The target is a bacterial ArsR family transcriptional regulator.

Target sequence: MMDRSQVEKISKALADETRLMIFEAISGKAEMNCGEIVELRGITPATVSHHLKILQEAGLIECHRSGQFVYSSALRNTIKEYTRALSRMARGGKSSSSRRVSMRGH

Starting antibody Fv, numbered sequentially along each chain: VH: DVQLVESGGGLVQPGGSRKLSCAASGFTFSDYAMHWVRQAPEMGLEWVAYIGRNGRVIYYGDTVKGRFTISRDNPKNTLFLQMTSLRSEDTAMYYCARENPPGGSVLGYMEYWGQGTSVTVSS VL: NIMLTQSPSSLAVSAGERVTMSCKSTQSLLLIFFEIDVLAWYQQKPGQSPKLLIYWASNRASGVPDRFTGSGSGTDFTLTINSVQPEDLAVYYCHQNYNPYTFGGGTKLEIK

All structures and binding changes here are computational predictions, not experimental observations.

The first mutant combines heavy-chain S105P with light-chain L31Y. S105 grazes target G35, while L31 rests against target P45 and S49. Against the starting design, our first incumbent, predicted binding favors the incumbent. The mutant has no reliable pose. Proline may constrain the loop, or tyrosine may crowd the target helix.

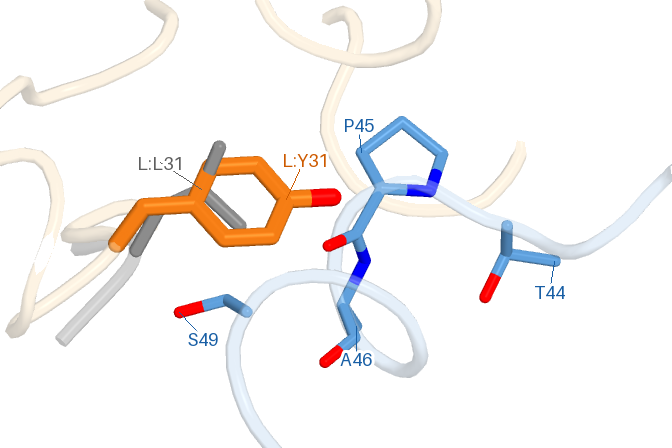
Light-chain L31Y, overlaid on the earlier design's pose near target T44, P45, A46 and S49, with the old side chain gray, the new one orange and the target blue. Each close-up shows one of several predicted models, with close polar atoms joined by dashes; the discussion ignores those that don't recur across predictions.

Next consider light-chain Y98H/N99D. Y98 lies against target A46, the two sharing a backbone hydrogen bond, and N99 touches target T44. With these mutations, binding is predicted to go up. H98 preserves the A46 contacts, while D99 hydrogen-bonds to T44 and reaches A46. Heavy-chain Y59 also gains a bond to the T44 backbone. Aspartate is a good hydrogen-bond acceptor and may help, though the mutations are not tested separately. This mutant becomes the incumbent.

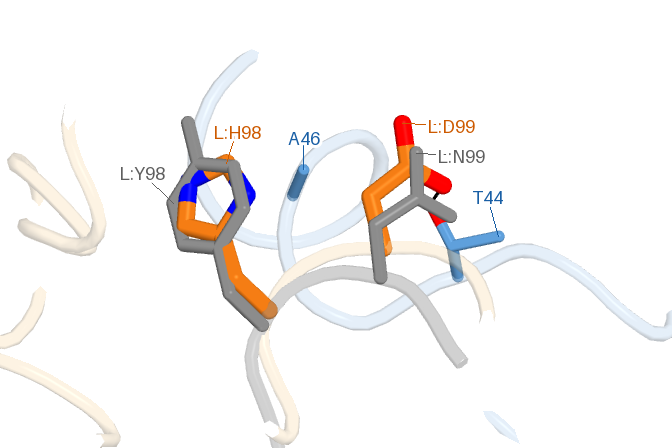
Light-chain Y98H/N99D beside target T44 and A46.

Now take heavy-chain G104D with light-chain F33W/F34I. G104 skims target G35, V38 and E39. F33 covers target S49, L52, K53, Q56, I61 and C63, and F34 covers target C34, V48, S49, L52 and V70. The binding outlook is strongly negative, and no dependable pose emerges. Reshaping both phenylalanines may spoil their fit on this largely hydrophobic patch, and aspartate may be repelled by E39.

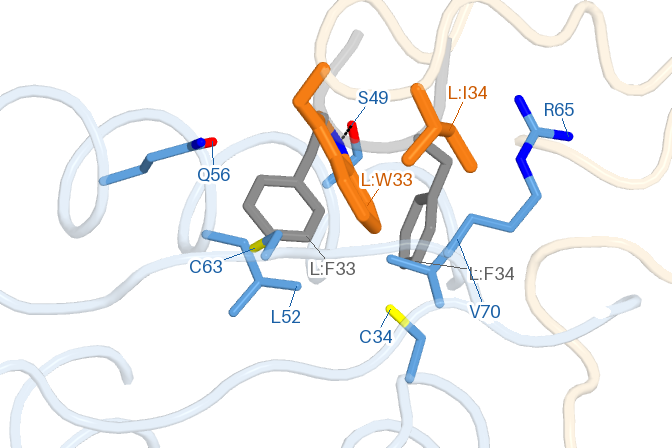
Light-chain F33W/F34I among target C34, S49, L52, Q56, C63, R65 and V70.

Heavy-chain G103Y with light-chain F33Y changes a glycine at the edge of target G35 and E36, and the ring spanning target L52, I61 and C63. Against the incumbent, predicted binding is a tie. Y103 makes only glancing contact. Y33 keeps the phenylalanine's packing and adds a hydrogen bond to target S72, but light-chain D99 loses its bond to T44. The site appears to accommodate a hydroxyl on the ring. The incumbent stays.

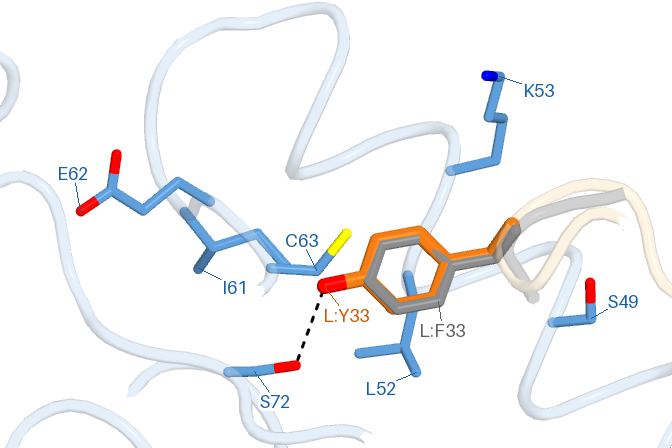
Light-chain F33Y with target S49, L52, K53, I61, E62, C63 and S72.

In heavy-chain N54H/V106T, the original asparagine hardly reaches target E39, whereas the valine sits against target V38, P45 and V48. With this pair, binding is expected to fall sharply. The complex cannot be modelled with confidence. Threonine resembles valine in shape but brings a hydroxyl into nonpolar surroundings, a plausible cost, although H54 may contribute.

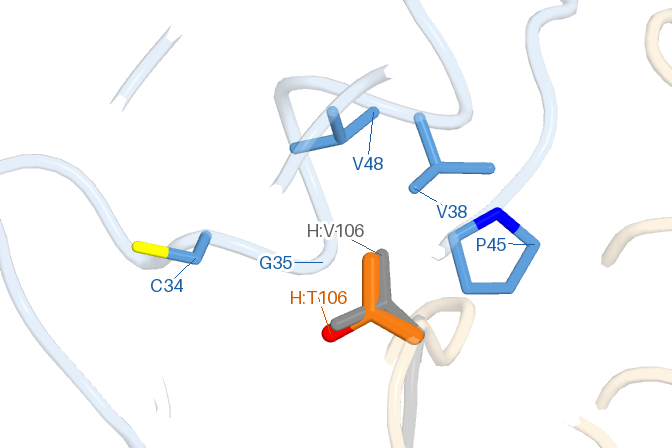
Heavy-chain V106T near target C34, G35, V38, P45 and V48.

Next come heavy-chain Y50W and light-chain I32E. Y50 brushes target E39; I32 leans on target K53 and hydrogen-bonds through its backbone to target S49. The predicted binding outlook is positive. W50 packs against target V38, and heavy-chain R53 gains a salt bridge to E39. E32 keeps the backbone bond but forms no salt bridge with K53. The larger ring and the new charge pair may outweigh the losses, which include the bond from light-chain D99 to T44. Both mutations enter the incumbent.

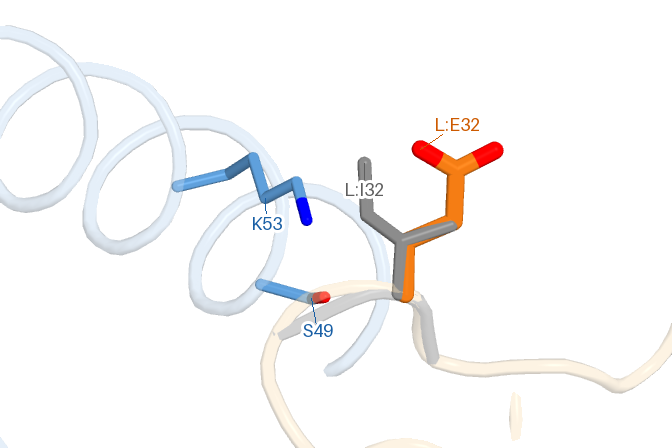
Light-chain I32E beside target S49 and K53.

Light-chain F33L/F34W alters the two rings that share target C34, S49 and L52. Compared with this mutant, the incumbent has a large predicted binding advantage. L33 retains only L52. W34 loses L52, though it gains hydrogen bonds with target R65 and Q68. Heavy-chain V106 also loses target G35 and V38. Even a new salt bridge from light-chain E32 to target K53 does not compensate, suggesting that broad packing matters more here than added polar contacts.

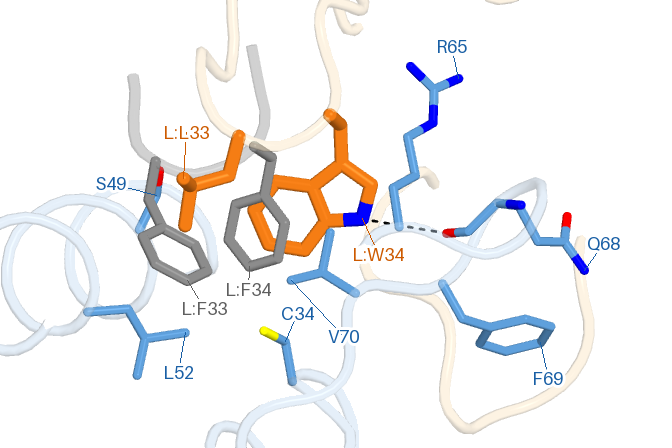
Light-chain F33L/F34W with target C34, S49, L52, R65, Q68, F69 and V70.

Consider heavy-chain N100S/P101F with light-chain I36Q. N100 grazes target Q68, P101 lies against target Q68 and F69, and I36 contacts target R65. With these changes, modelled binding goes up. F101 meets the same partners as proline, S100 has no persistent contact, and Q36 only skims R65. Light-chain F34 regains target V48, while heavy-chain P102 loses F69. An aromatic ring may suit F69, but the contacts do not clearly explain the gain. All three mutations are carried forward.

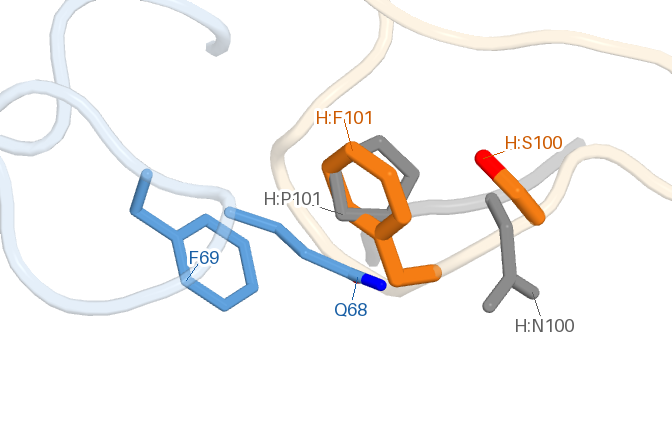
Heavy-chain N100S/P101F beside target Q68 and F69.

The next mutant is heavy-chain Y59T with light-chain W56F. Y59 hydrogen-bonds to the backbone of target G42 and I43, and W56 rests on target Q68. The binding outlook is likely neutral. Both smaller residues retain only faint contact, while heavy-chain W50 picks up target E39 and light-chain F33 picks up target V70. The lost contacts may be dispensable, or offset by these gains. We keep the incumbent.

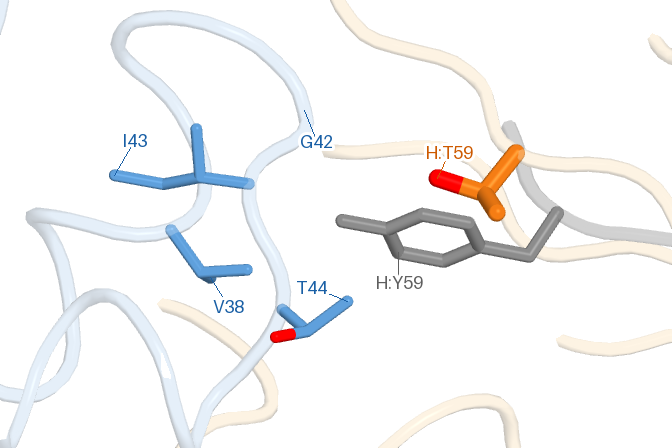
Heavy-chain Y59T near target V38, G42, I43 and T44.

Heavy-chain V106I with light-chain N59T changes the valine nestled among target G35, V38, P45 and V48, plus an asparagine with no lasting target contact. In predicted binding, mutant and incumbent finish level. I106 keeps the same neighbors, and T59 remains unengaged. The patch seems to accept an extra carbon if the side chain stays nonpolar. Neither mutation is kept.

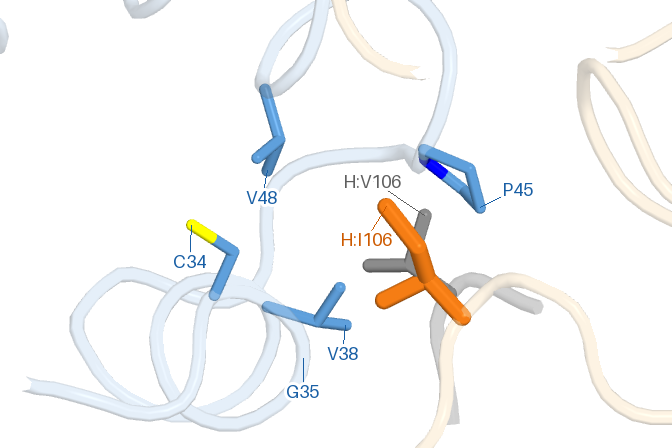
Heavy-chain V106I among target C34, G35, V38, P45 and V48.

Now combine heavy-chain R53H/F101Q with the light-chain reversion H98Y. R53 forms salt bridges with target E36 and E39, F101 contacts target Q68 and F69, and H98 sits at target A46. Binding is predicted to stay flat. H53 gives up the salt bridges but hydrogen-bonds to E39, Q101 still touches F69, and Y98 preserves the A46 backbone bond. None of the replaced side chains looks essential, though opposing effects could cancel. The incumbent holds.

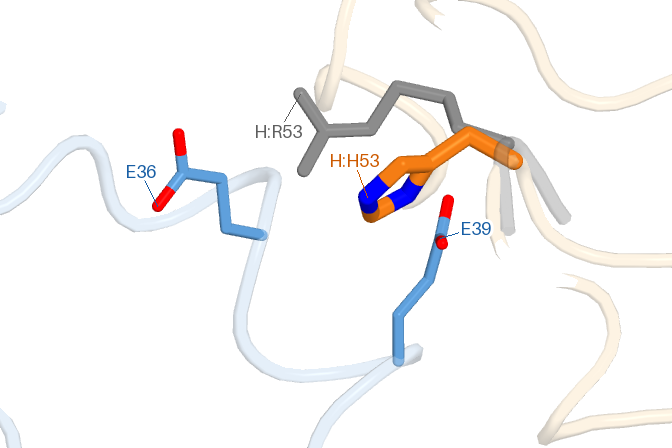
Heavy-chain R53H beside target E36 and E39.

Take heavy-chain S105W with light-chain F33H/N97T. S105 skims target G35, V38 and E39, N97 skims target P45, and F33 spreads across the patch around target L52. The expected effect on binding is strongly negative. H33 hydrogen-bonds to target Q56 but loses target C34 and I61, and T97 remains marginal. W105 reaches target V38, T44 and P45, while heavy-chain W50 loses V38. Histidine may be too small and polar here, and the new tryptophan may displace useful packing.

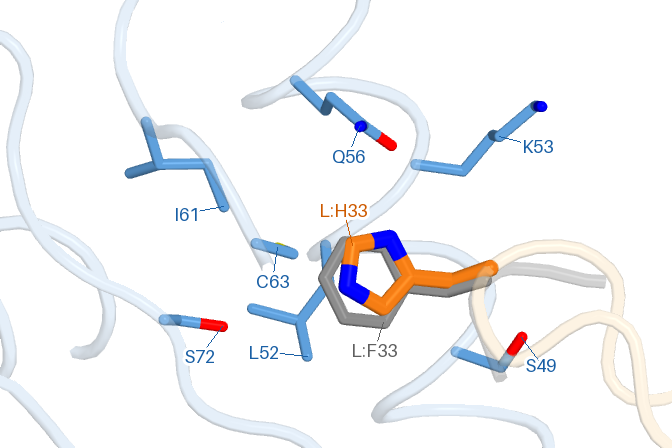
Light-chain F33H with target S49, L52, K53, Q56, I61, C63 and S72.

Heavy-chain G103S is next paired with light-chain F34L. The G103 backbone hydrogen-bonds to target N33, and F34 lies against target C34, V48, S49, L52 and V70. Predicted binding favors the incumbent by a wide margin, with no trustworthy pose for the mutant. Since tyrosine was tolerated at heavy-chain 103 in an earlier background, suspicion falls on leucine, which may not reproduce the ring's flat packing surface.

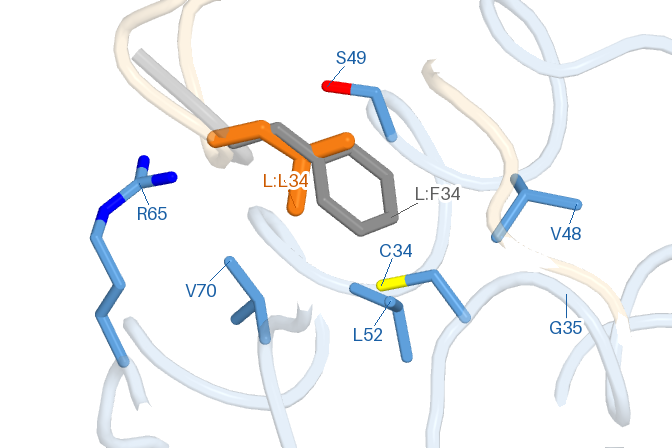
Light-chain F34L among target C34, G35, V48, S49, L52, R65 and V70.

Heavy-chain R53K with light-chain L31F replaces the arginine bridging target E36 and E39 and the leucine on target P45 and S49. With both applied, computed binding drops steeply, and the pose is uncertain. Lysine keeps the positive charge, and histidine was tolerated there, so the likelier difficulty is the ring at light-chain 31, echoing L31Y.

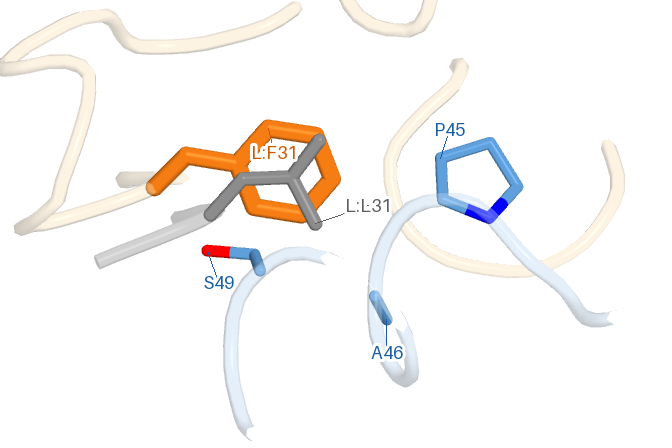
Light-chain L31F near target P45, A46 and S49.

Consider heavy-chain V57I with light-chain L31M. V57 touches target E39 and G42, and L31 again starts on target P45 and S49. The binding outlook is likely very negative. I57 keeps its partners and M31 adds target A46, but light-chain F33 loses target C34 and light-chain F34 loses target V48. Methionine may nudge the loop out of place, although these modest shifts do not account well for so large a predicted loss.

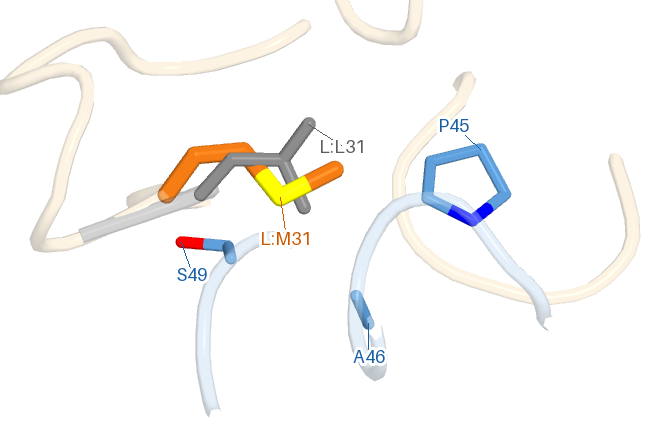
Light-chain L31M near target P45, A46 and S49.

The best design carries heavy-chain Y50W/N100S/P101F and light-chain I32E/I36Q/Y98H/N99D. Its predicted binding is far better than the starting design's, with moderate confidence in the modelled interface.

Final sequence: VH: DVQLVESGGGLVQPGGSRKLSCAASGFTFSDYAMHWVRQAPEMGLEWVAWIGRNGRVIYYGDTVKGRFTISRDNPKNTLFLQMTSLRSEDTAMYYCARESFPGGSVLGYMEYWGQGTSVTVSS VL: NIMLTQSPSSLAVSAGERVTMSCKSTQSLLLEFFEQDVLAWYQQKPGQSPKLLIYWASNRASGVPDRFTGSGSGTDFTLTINSVQPEDLAVYYCHQNHDPYTFGGGTKLEIK

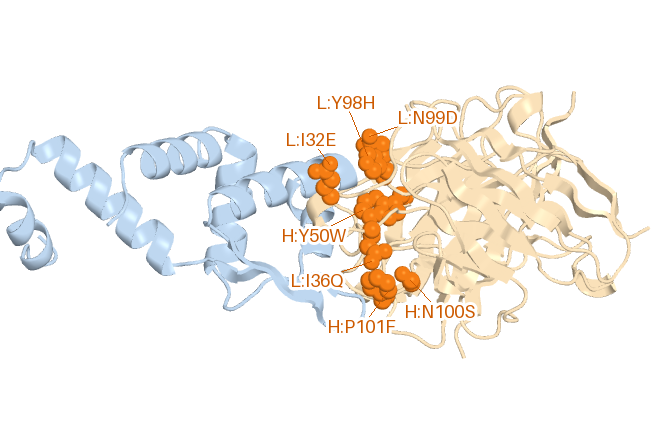
The final complex, with the target pale blue, the binder pale orange and side chains that differ from the start shown as orange spheres.

For this target, the predictions favor a hydrophobic core supplied by the first light-chain binding loop. Keep leucine at light-chain 31 against target P45 and S49, phenylalanine or tyrosine at 33 over target L52, I61 and C63, and phenylalanine at 34 against target C34, V48, L52 and V70. Heavy-chain 106 suits valine or isoleucine facing target V38, P45 and V48. Preserve the backbone bonds from light-chain 32 and 33 to target S49, and from light-chain 98 to target A46.

Around that core, the favored design places heavy-chain W50 on target V38, a hydrogen-bond donor at heavy-chain 53 beside target E39, and heavy-chain F101 on target F69, although glutamine is also tolerated there. Heavy-chain 59 and light-chain 56 appear more forgiving.

The predictions disfavor replacing light-chain L31 or F34, putting tryptophan, leucine or histidine at light-chain 33, and putting threonine at heavy-chain 106. Aspartate at heavy-chain 104 and proline or tryptophan at 105 also appear only in losing mutants. Every mutant combines mutations, so these individual assignments remain inferences, but the predictions repeatedly favor keeping the core's shape over adding contacts at its expense.